User: How does this starting minibinder sit on its target, a CENP-V/GFA domain-containing protein from Gammaproteobacteria?

Target: MDSYDGNCGCGKVTFSLSLPKLLHQYSPRKCDCDFCVARDIAYLSDPEGLLDIECSEPLDVQRQGSDQAEFVSCPHCKSVIAATFQAREKRVGAVNAALLQARSALGESMVVSPKVLTPAQKVARWQTLWLTVKMPGGARR

Starting binder: GPSESEAREIVRRLLEILREAKKAGMNEEAFELFMVTLIFMIEEIEDEEVRRRFIRELRDIYQN

In silico complex, binder last:
Amino acid sequence: MDSYDGNCGCGKVTFSLSLPKLLHQYSPRKCDCDFCVARDIAYLSDPEGLLDIECSEPLDVQRQGSDQAEFVSCPHCKSVIAATFQAREKRVGAVNAALLQARSALGESMVVSPKVLTPAQKVARWQTLWLTVKMPGGARR
Amino acid sequence: GPSESEAREIVRRLLEILREAKKAGMNEEAFELFMVTLIFMIEEIEDEEVRRRFIRELRDIYQN
């Protein structure tokens, strides 16, 4: 396991990402949904990884439309830190790769199209591919 | 339905097909649907260690 640090645009939110592979072995995934395209987000995850998010204030947590995923953002600069989903046993998610300090070491991004999946299929995909997320309690909804 | 041994062999073959299809430039929408189908088939395997190994392989195909 190797650890990589990152932060939001203003520095108020910091995080540590633990991964079982080296960063250059990962290709971030650009979701082609409108929300992610508008923000140019490419996501990174590994089901054996851990994202540990820290912030001195409650994080912003919002859903988009009727989507089941929750987007975790900085309460100050509004940078999207991660897309998350609260499963029964744990929260899972994928981090915004652009916020990693070592982001230049990442492999080439690839386009993915999870929008073709049903709600149940999306949940199965998230619980299989996403990493464990730890974040402060008291998130702002 | 297939025996546990037959189900494992089917999943193994489909994982190889998915890997080769990705290398050949499989359409992104088709890839997502194929991958999720495999996830559901893997979930039907009773042996937890076998499921874990197949999920690792699927992750490697998807992320690499």
């Amino acid at each position: 396991m190797d650890s990589y640090d990152g932060n939001c645009g203003c520095g108020k939110v910091t995080f540590s990402l633990s991964l079982p592979k080296l960063l250059h072995q990962y290709s971030p995934r650009k979701c082609d949904c409108d929300f992610c395209v508008a923000r140019d987000i490419a996501y990174l995850s590994d089901p054996e990884g851990l994202l540990d998010i820290e912030c001195s204030e409650p994080l912003d947590v919002q859903r988009q439309g009727s989507d089941q995923a929750e987007f975790v953002s900085c309460p100050h600069c509004k940078s999207v830190i991660a897309a998350t989903f609260q499963a029964r046993e744990k929260r899972v998610g994928a981090v915004n790769a652009a916020l990693l300090q070592a982001r230049s070491a990442l492999g080439e991004s690839m386009v993915v199209s999870p929008k073709v999946l049903t709600p149940a299929q999306k949940v199965a995909r998230w619980q299989t591919l996403w990493l464990t997320v730890k974040m402060p309690g008291g998130a702002r909804r | 339905g297939p025996s546990e041994s037959e189900a494992r062999e089917i999943v193994r073959r489909l994982l190889e097909i998915l890997r080769e299809a990705k290398k050949a430039g499989m359409n992104e929408e088709a890839f997502e649907l194929f991958m999720v189908t495999l996830i559901f088939m893997i979930e039907e395997i009773e042996d937890e260690e076998v499921r874990r190994r197949f999920i690792r392989e699927l992750r490697d195909i998807y992320q690499n």

Model: The binder has 64 residues and makes contact through two helices. Helix 2 lies along the target from Ser113 to Leu129, mostly through nonpolar side chains, with binder Glu32 forming a salt bridge to target Arg125. Helix 3 touches part of that stretch and also reaches the target's Lys21, Tyr26, Arg29 and the loop around Asp46. Every structure and binding effect here is a computer prediction, not a measurement.

User: What does E29L do? Binder Glu29, on helix 2, rests against target Val116.

Model: It is predicted to diminish binding sharply, so the starting sequence remains the working design. No reliable bound arrangement emerges. Leucine might seem a natural partner for valine, but the glutamate's charge or polarity may matter in a way this contact does not reveal.

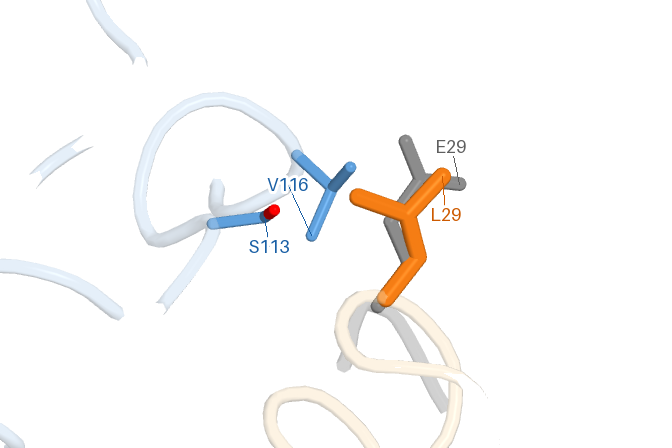
E29L is shown near target Ser113 and Val116, with the old side chain gray, the new one orange and target residues blue. Each close-up shows one of several predicted models, with close polar atoms joined by dashes; the text counts only contacts that most of the models share.

User: What about E32T+D60K? Binder Glu32 touches target Ser113 and Pro114 besides pairing with Arg125, and Asp60 on helix 3 pairs with target Lys21.

Model: This candidate is expected to be a much weaker binder and cannot be placed on the target with confidence. Giving up both salt bridges probably hurts, as may putting lysine near lysine, though the mutations' effects cannot be separated.

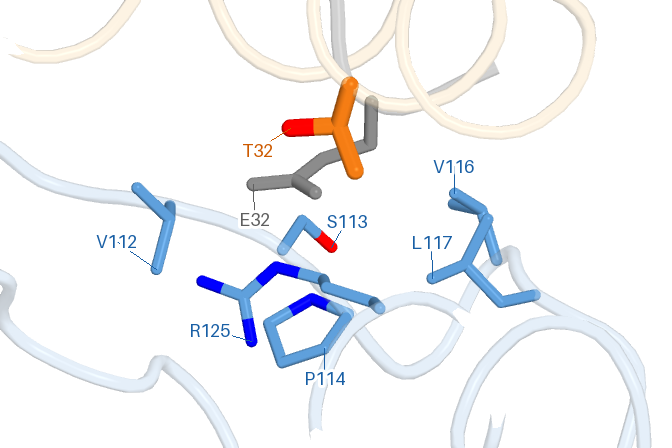
E32T is shown with target Ser113, Pro114 and Arg125.

User: And E32I+L33K+Q63R? Besides the binder's Glu32, this replaces Leu33, which touches target Val116, and Gln63, which touches target Tyr26 and hydrogen-bonds to the Ser45 backbone.

Model: Binding is predicted to diminish greatly, and no convincing complex forms. Isoleucine cannot pair with target Arg125, and the added positive charges may suit this arginine-bearing surface poorly.

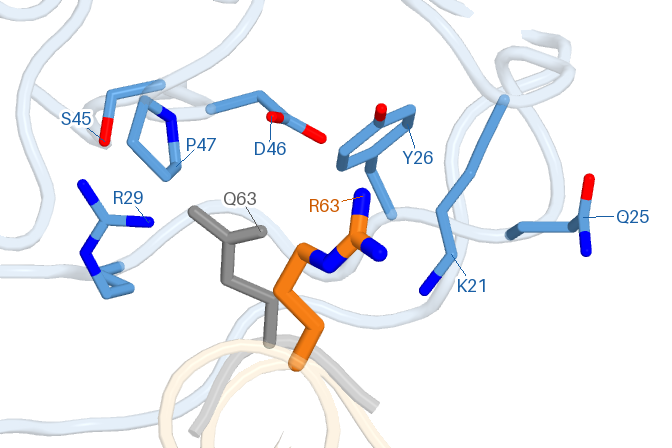
Q63R is overlaid on the working design's pose, near target Tyr26, Arg29 and Ser45.

User: How does E28D+R56K fare? Glu28 on helix 2 grazes target Val111 and Ser113, while Arg56 on helix 3 forms a salt bridge with target Glu48.

Model: A weaker binder is expected. Binder Asp28 still only grazes its neighbors, Lys56 finds no lasting partner, and Gln63 leaves target Tyr26. Both charges are preserved, so shorter reach may be the cause.

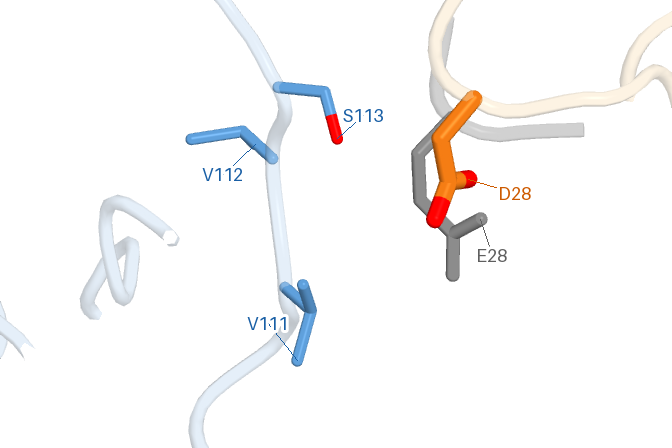
E28D appears beside target Val111, Val112 and Ser113.

User: What happens with E28V+Q63L? These replace the same lightly engaged glutamate and the binder glutamine that meets target Tyr26 and Ser45.

Model: The pair is predicted to boost binding, and this becomes the working design. Binder Val28 settles against target Val111, Val112 and Ser113, while Leu63 meets target Arg29 and Leu129. Binder Glu32 also gains a hydrogen bond to the target's Ser113 backbone. Better nonpolar packing at either site could explain the gain.

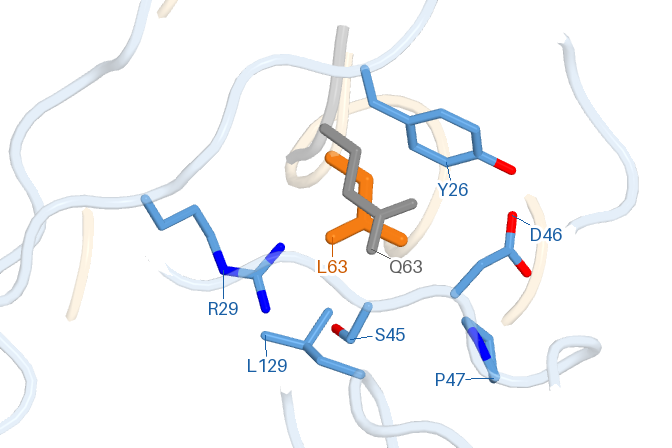
Q63L is shown among target Tyr26, Arg29, Ser45 and Leu129.

User: From there, what does L33F+V36T do? On helix 2, Leu33 touches target Val116, and Val36 lies against target Leu117 and Gln121.

Model: It is expected to give a far weaker binder. Phe33 adds contact with target Leu117 and Thr36 hydrogen-bonds to target Gln121, but binder Glu32 loses packing against target Pro114, Val116 and Arg125. The new contacts may come at the expense of more valuable ones.

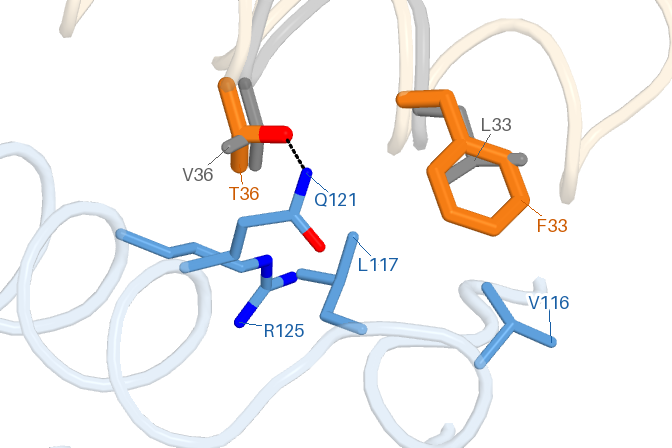
V36T and L33F are shown with target Val116, Leu117 and Gln121.

User: And L33D+F40I? Binder Leu33 sits on target Val116, and Phe40, farther along helix 2, covers target Gln121 and Ala124.

Model: Together they are predicted to diminish binding severely, leaving no dependable placement. Aspartate's short, charged side chain is plausibly a poor neighbor for valine, and isoleucine may not cover what the ring does.

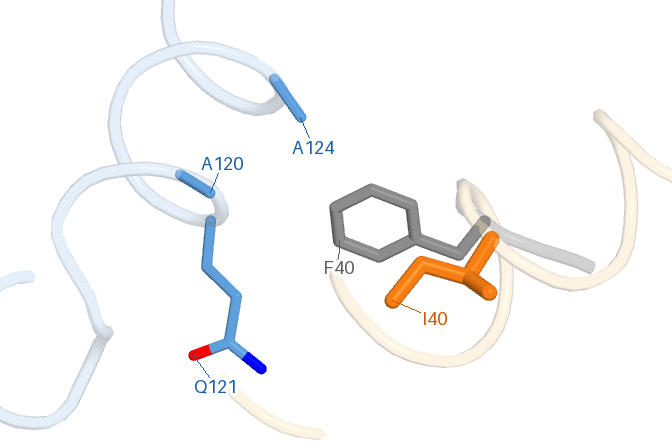
F40I is superimposed on the working design's pose, beside target Ala120, Gln121 and Ala124.

User: What about I39A alone? Binder Ile39 lies against Ala124 and Thr128 on a target helix.

Model: A much weaker binder is expected, with its position on the target uncertain. Alanine probably leaves a gap between the helices where isoleucine supplies nonpolar bulk.

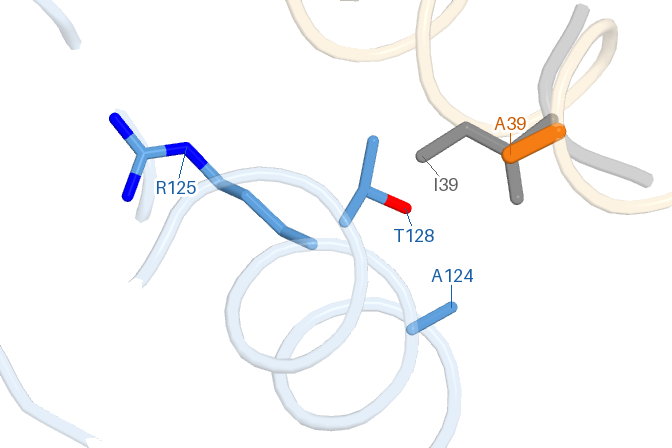
I39A is shown facing target Ala124, Arg125 and Thr128.

User: How about V36I+L63Q? Binder Val36 contacts target Leu117 and Gln121, and Leu63 contacts target Arg29 and Leu129.

Model: This is predicted to diminish binding greatly, and no trustworthy complex emerges. Restoring glutamine may sacrifice the leucine's packing, while isoleucine may crowd the valine's site. Either could be responsible.

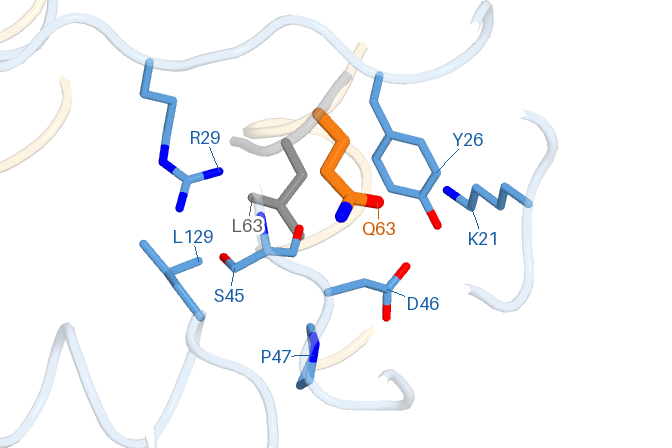
L63Q is laid over the working design's pose, near target Tyr26, Arg29 and Leu129.

User: What comes of V28F+F40L? Binder Val28 rests on target Val111 through Ser113, and Phe40 on target Gln121 and Ala124.

Model: The candidate is expected to be a far weaker binder. Phe28 merely brushes target Val111, Leu40 scarcely reaches target Ala124, and binder Glu32 loses its hydrogen bond to target Ser113. One replacement may be too bulky and the other too small.

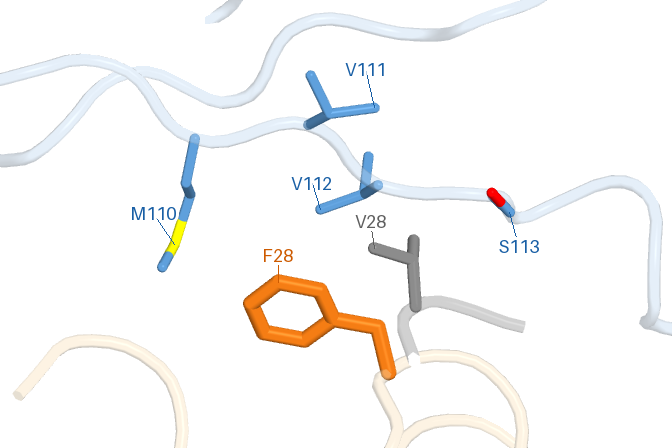
V28F appears alongside target Met110, Val111, Val112 and Ser113.

User: And F40H, which puts a different ring where binder Phe40 meets target Gln121 and Ala124?

Model: Histidine is predicted to diminish binding. It only skims both residues, and binder Glu32 loses packing on the target loop around Val116. The site seems to prefer a larger, more hydrophobic ring.

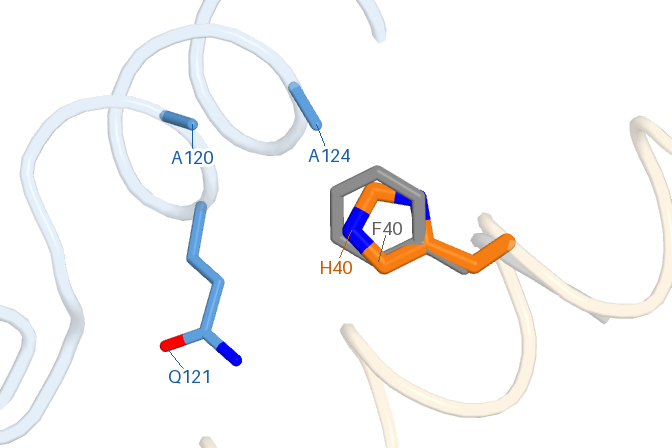
F40H is shown with target Ala120, Gln121 and Ala124.

User: What does E29F+L63I do? Binder Glu29 touches target Val116 and lies near the like-charged target Asp32. Binder Leu63 touches target Arg29 and Leu129.

Model: It is expected to be a weaker binder. Phe29 contacts target Ser113 and Val116, while Ile63 shifts to target Lys21 and Tyr26, its backbone hydrogen-bonding to Ser27 and Arg29. However, binder Glu32 loses its bond to target Ser113 and some nearby packing, which may outweigh those additions.

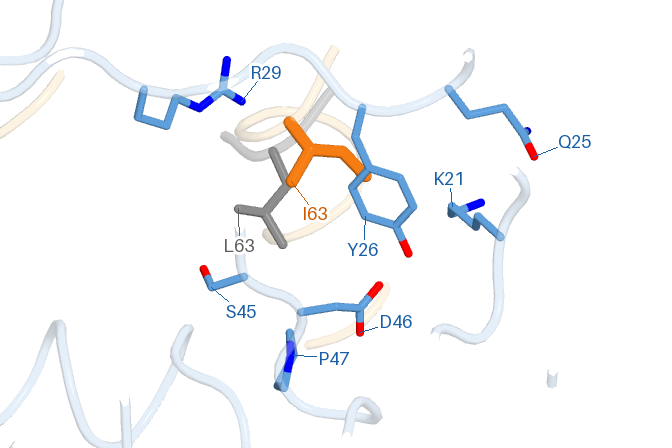
L63I is shown near target Lys21, Tyr26 and Arg29.

User: What about V28P? Binder Val28, early in helix 2, lies against target Val111, Val112 and Ser113.

Model: Proline is predicted to boost binding and joins the working design. It keeps contact with both target valines, while binder Glu29 picks up target Ser113. Proline is often tolerated near the start of a helix, and its compact nonpolar ring probably suits this target strand.

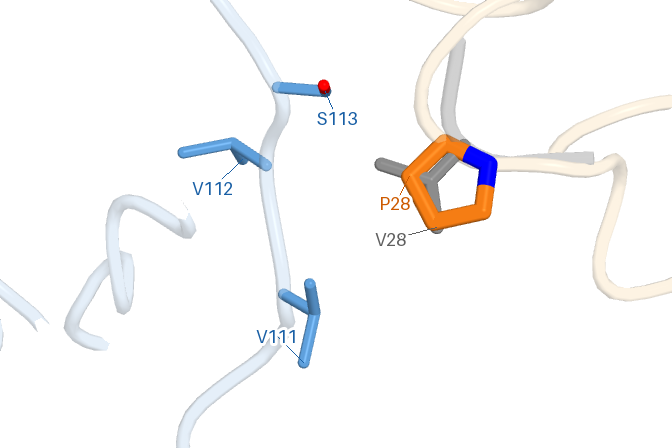
V28P appears next to target Val111, Val112 and Ser113.

User: How does L33R+M35L+E43N fare? On helix 2, Leu33 touches target Val116, Met35 touches target Arg125, and Glu43 has no consistent partner.

Model: A stronger binder is expected, and all three mutations carry forward. Binder Arg33 and Leu35 keep the same partners, Asn43 remains unengaged, and Phe31 gains contact with target Met110. Arginine's long stem can lie on valine while its charge stays in water, but the contacts do not show which mutation helps.

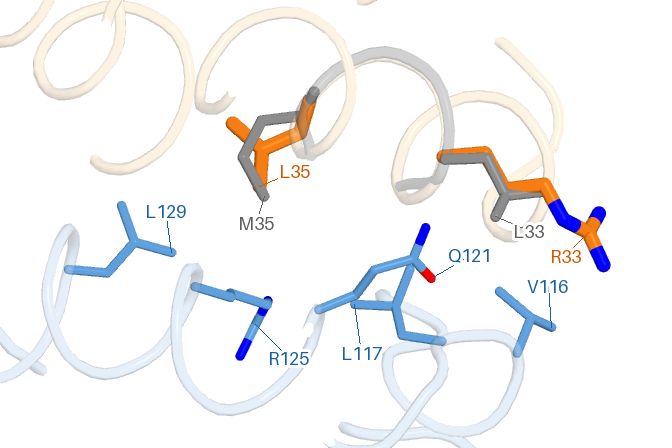
L33R and M35L are shown with target Val116 and Arg125.

User: And P28E+L63M? Binder Pro28 sits on target Val111 and Val112. Leu63 now touches target Leu129 and shares a backbone hydrogen bond with target Ser27.

Model: This pair is predicted to diminish binding. Glu28 retains only target Val111, and Met63 keeps the backbone bond but trades target Leu129 for Tyr26 and Ser45. Binder Phe31 and Glu32 also lose contacts, suggesting that helix 2 sits less snugly.

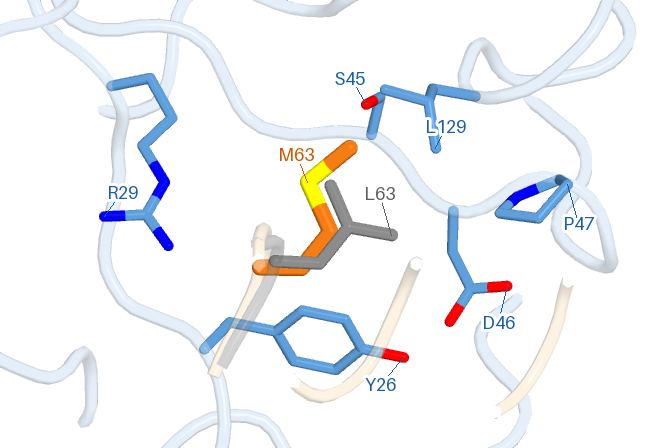
L63M is shown among target Tyr26, Ser45 and Leu129.

User: What happens with R33W, where binder Arg33 rests on target Val116?

Model: Tryptophan is expected to make a much weaker binder. It still touches Val116, but binder Glu32 loses its packing against target Arg125. A rigid, bulky ring may disturb its neighbor, although so small a contact change hardly explains the size of the drop.

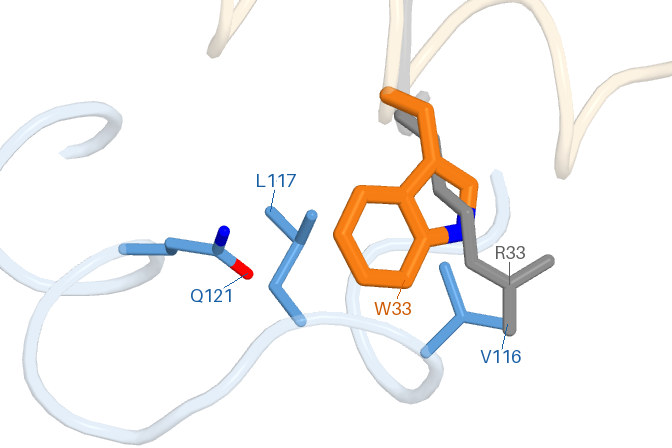
R33W appears beside target Val116, Leu117 and Gln121.

User: What about F40Y+D60S? Binder Phe40 covers target Gln121 and Ala124, and Asp60 forms the salt bridge with target Lys21.

Model: These are predicted to boost binding, and both enter the working design. Tyr40 preserves the ring's contacts. Ser60 hardly reaches target Lys21, but binder Asn64 now lies against that lysine and hydrogen-bonds to it and to the target's Gln25 backbone. These bonds may compensate for the salt bridge, though neither mutation can be credited alone.

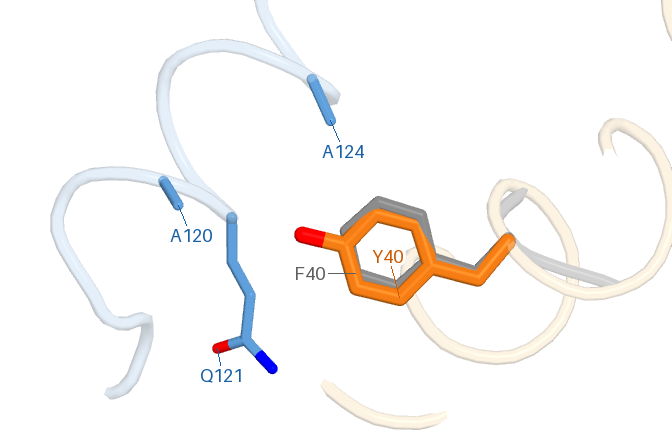
F40Y is shown facing target Ala120, Gln121 and Ala124.

User: How does E29Y+R33F+N64L do? Binder Glu29 and Arg33 both touch target Val116, and Asn64, at the binder's tail, bonds to target Lys21 and Gln25.

Model: It is expected to be a weaker binder, so the working design stands. Tyr29 adds target Ser113, Phe33 adds target Leu117, and Leu64 meets target Lys21 and Tyr26 with a backbone bond to Ser27. Yet binder Pro28 leaves both target valines and Glu32 loses packing on target Arg125. The rings may be displacing the start of helix 2.

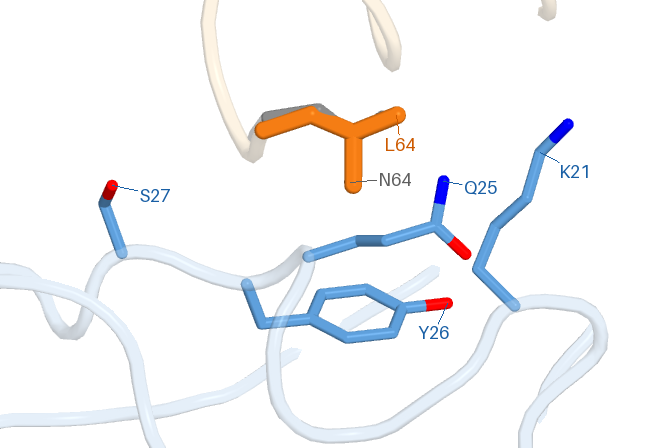
N64L is shown with target Lys21, Gln25, Tyr26 and Ser27.

User: Which design is best overall, and what does this target want?

Model: The best carries E28P+L33R+M35L+F40Y+E43N+D60S+Q63L. It is expected to be a far stronger binder than the starting design, and its interface is predicted with confidence.

Final binder: GPSESEAREIVRRLLEILREAKKAGMNPEAFERFLVTLIYMINEIEDEEVRRRFIRELRSIYLN

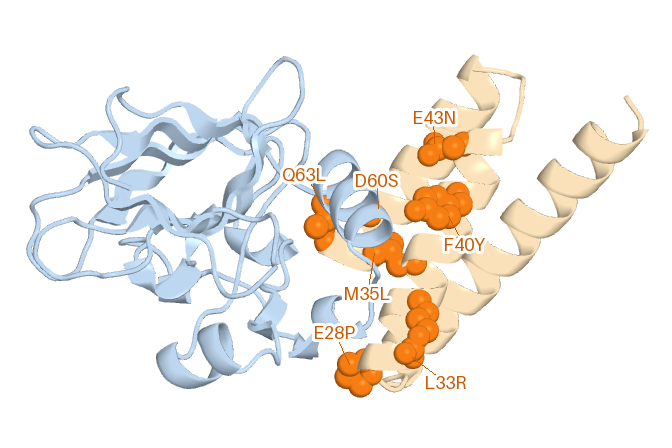
The whole final complex shows the target in pale blue, the binder in pale orange and side chains that differ from the start as orange spheres.

On binder helix 2, the predictions favor a compact nonpolar residue at 28, with proline ahead of valine, against target Val111 and Val112. They favor keeping Glu32 paired with target Arg125 and bonded to the Ser113 backbone, with Glu29 retained nearby. Binder Val36 and Ile39 supply nonpolar packing from target Leu117 to Thr128, and phenylalanine or tyrosine at 40 covers target Gln121 and Ala124.

Toward the binder's other end, the favored arrangement has Leu63 against target Arg29 and Leu129, and a polar Asn64 beside target Lys21, though that evidence comes from combined mutations. Binder Ile55, Arg59 and Tyr62 also contact the target, but no candidate varies them.

The predictions argue against aromatic rings at binder position 33, hydrophobic replacements at 29, and smaller side chains at 39 or 40. They also tend to disfavor new contacts that come at the cost of Glu32's fit.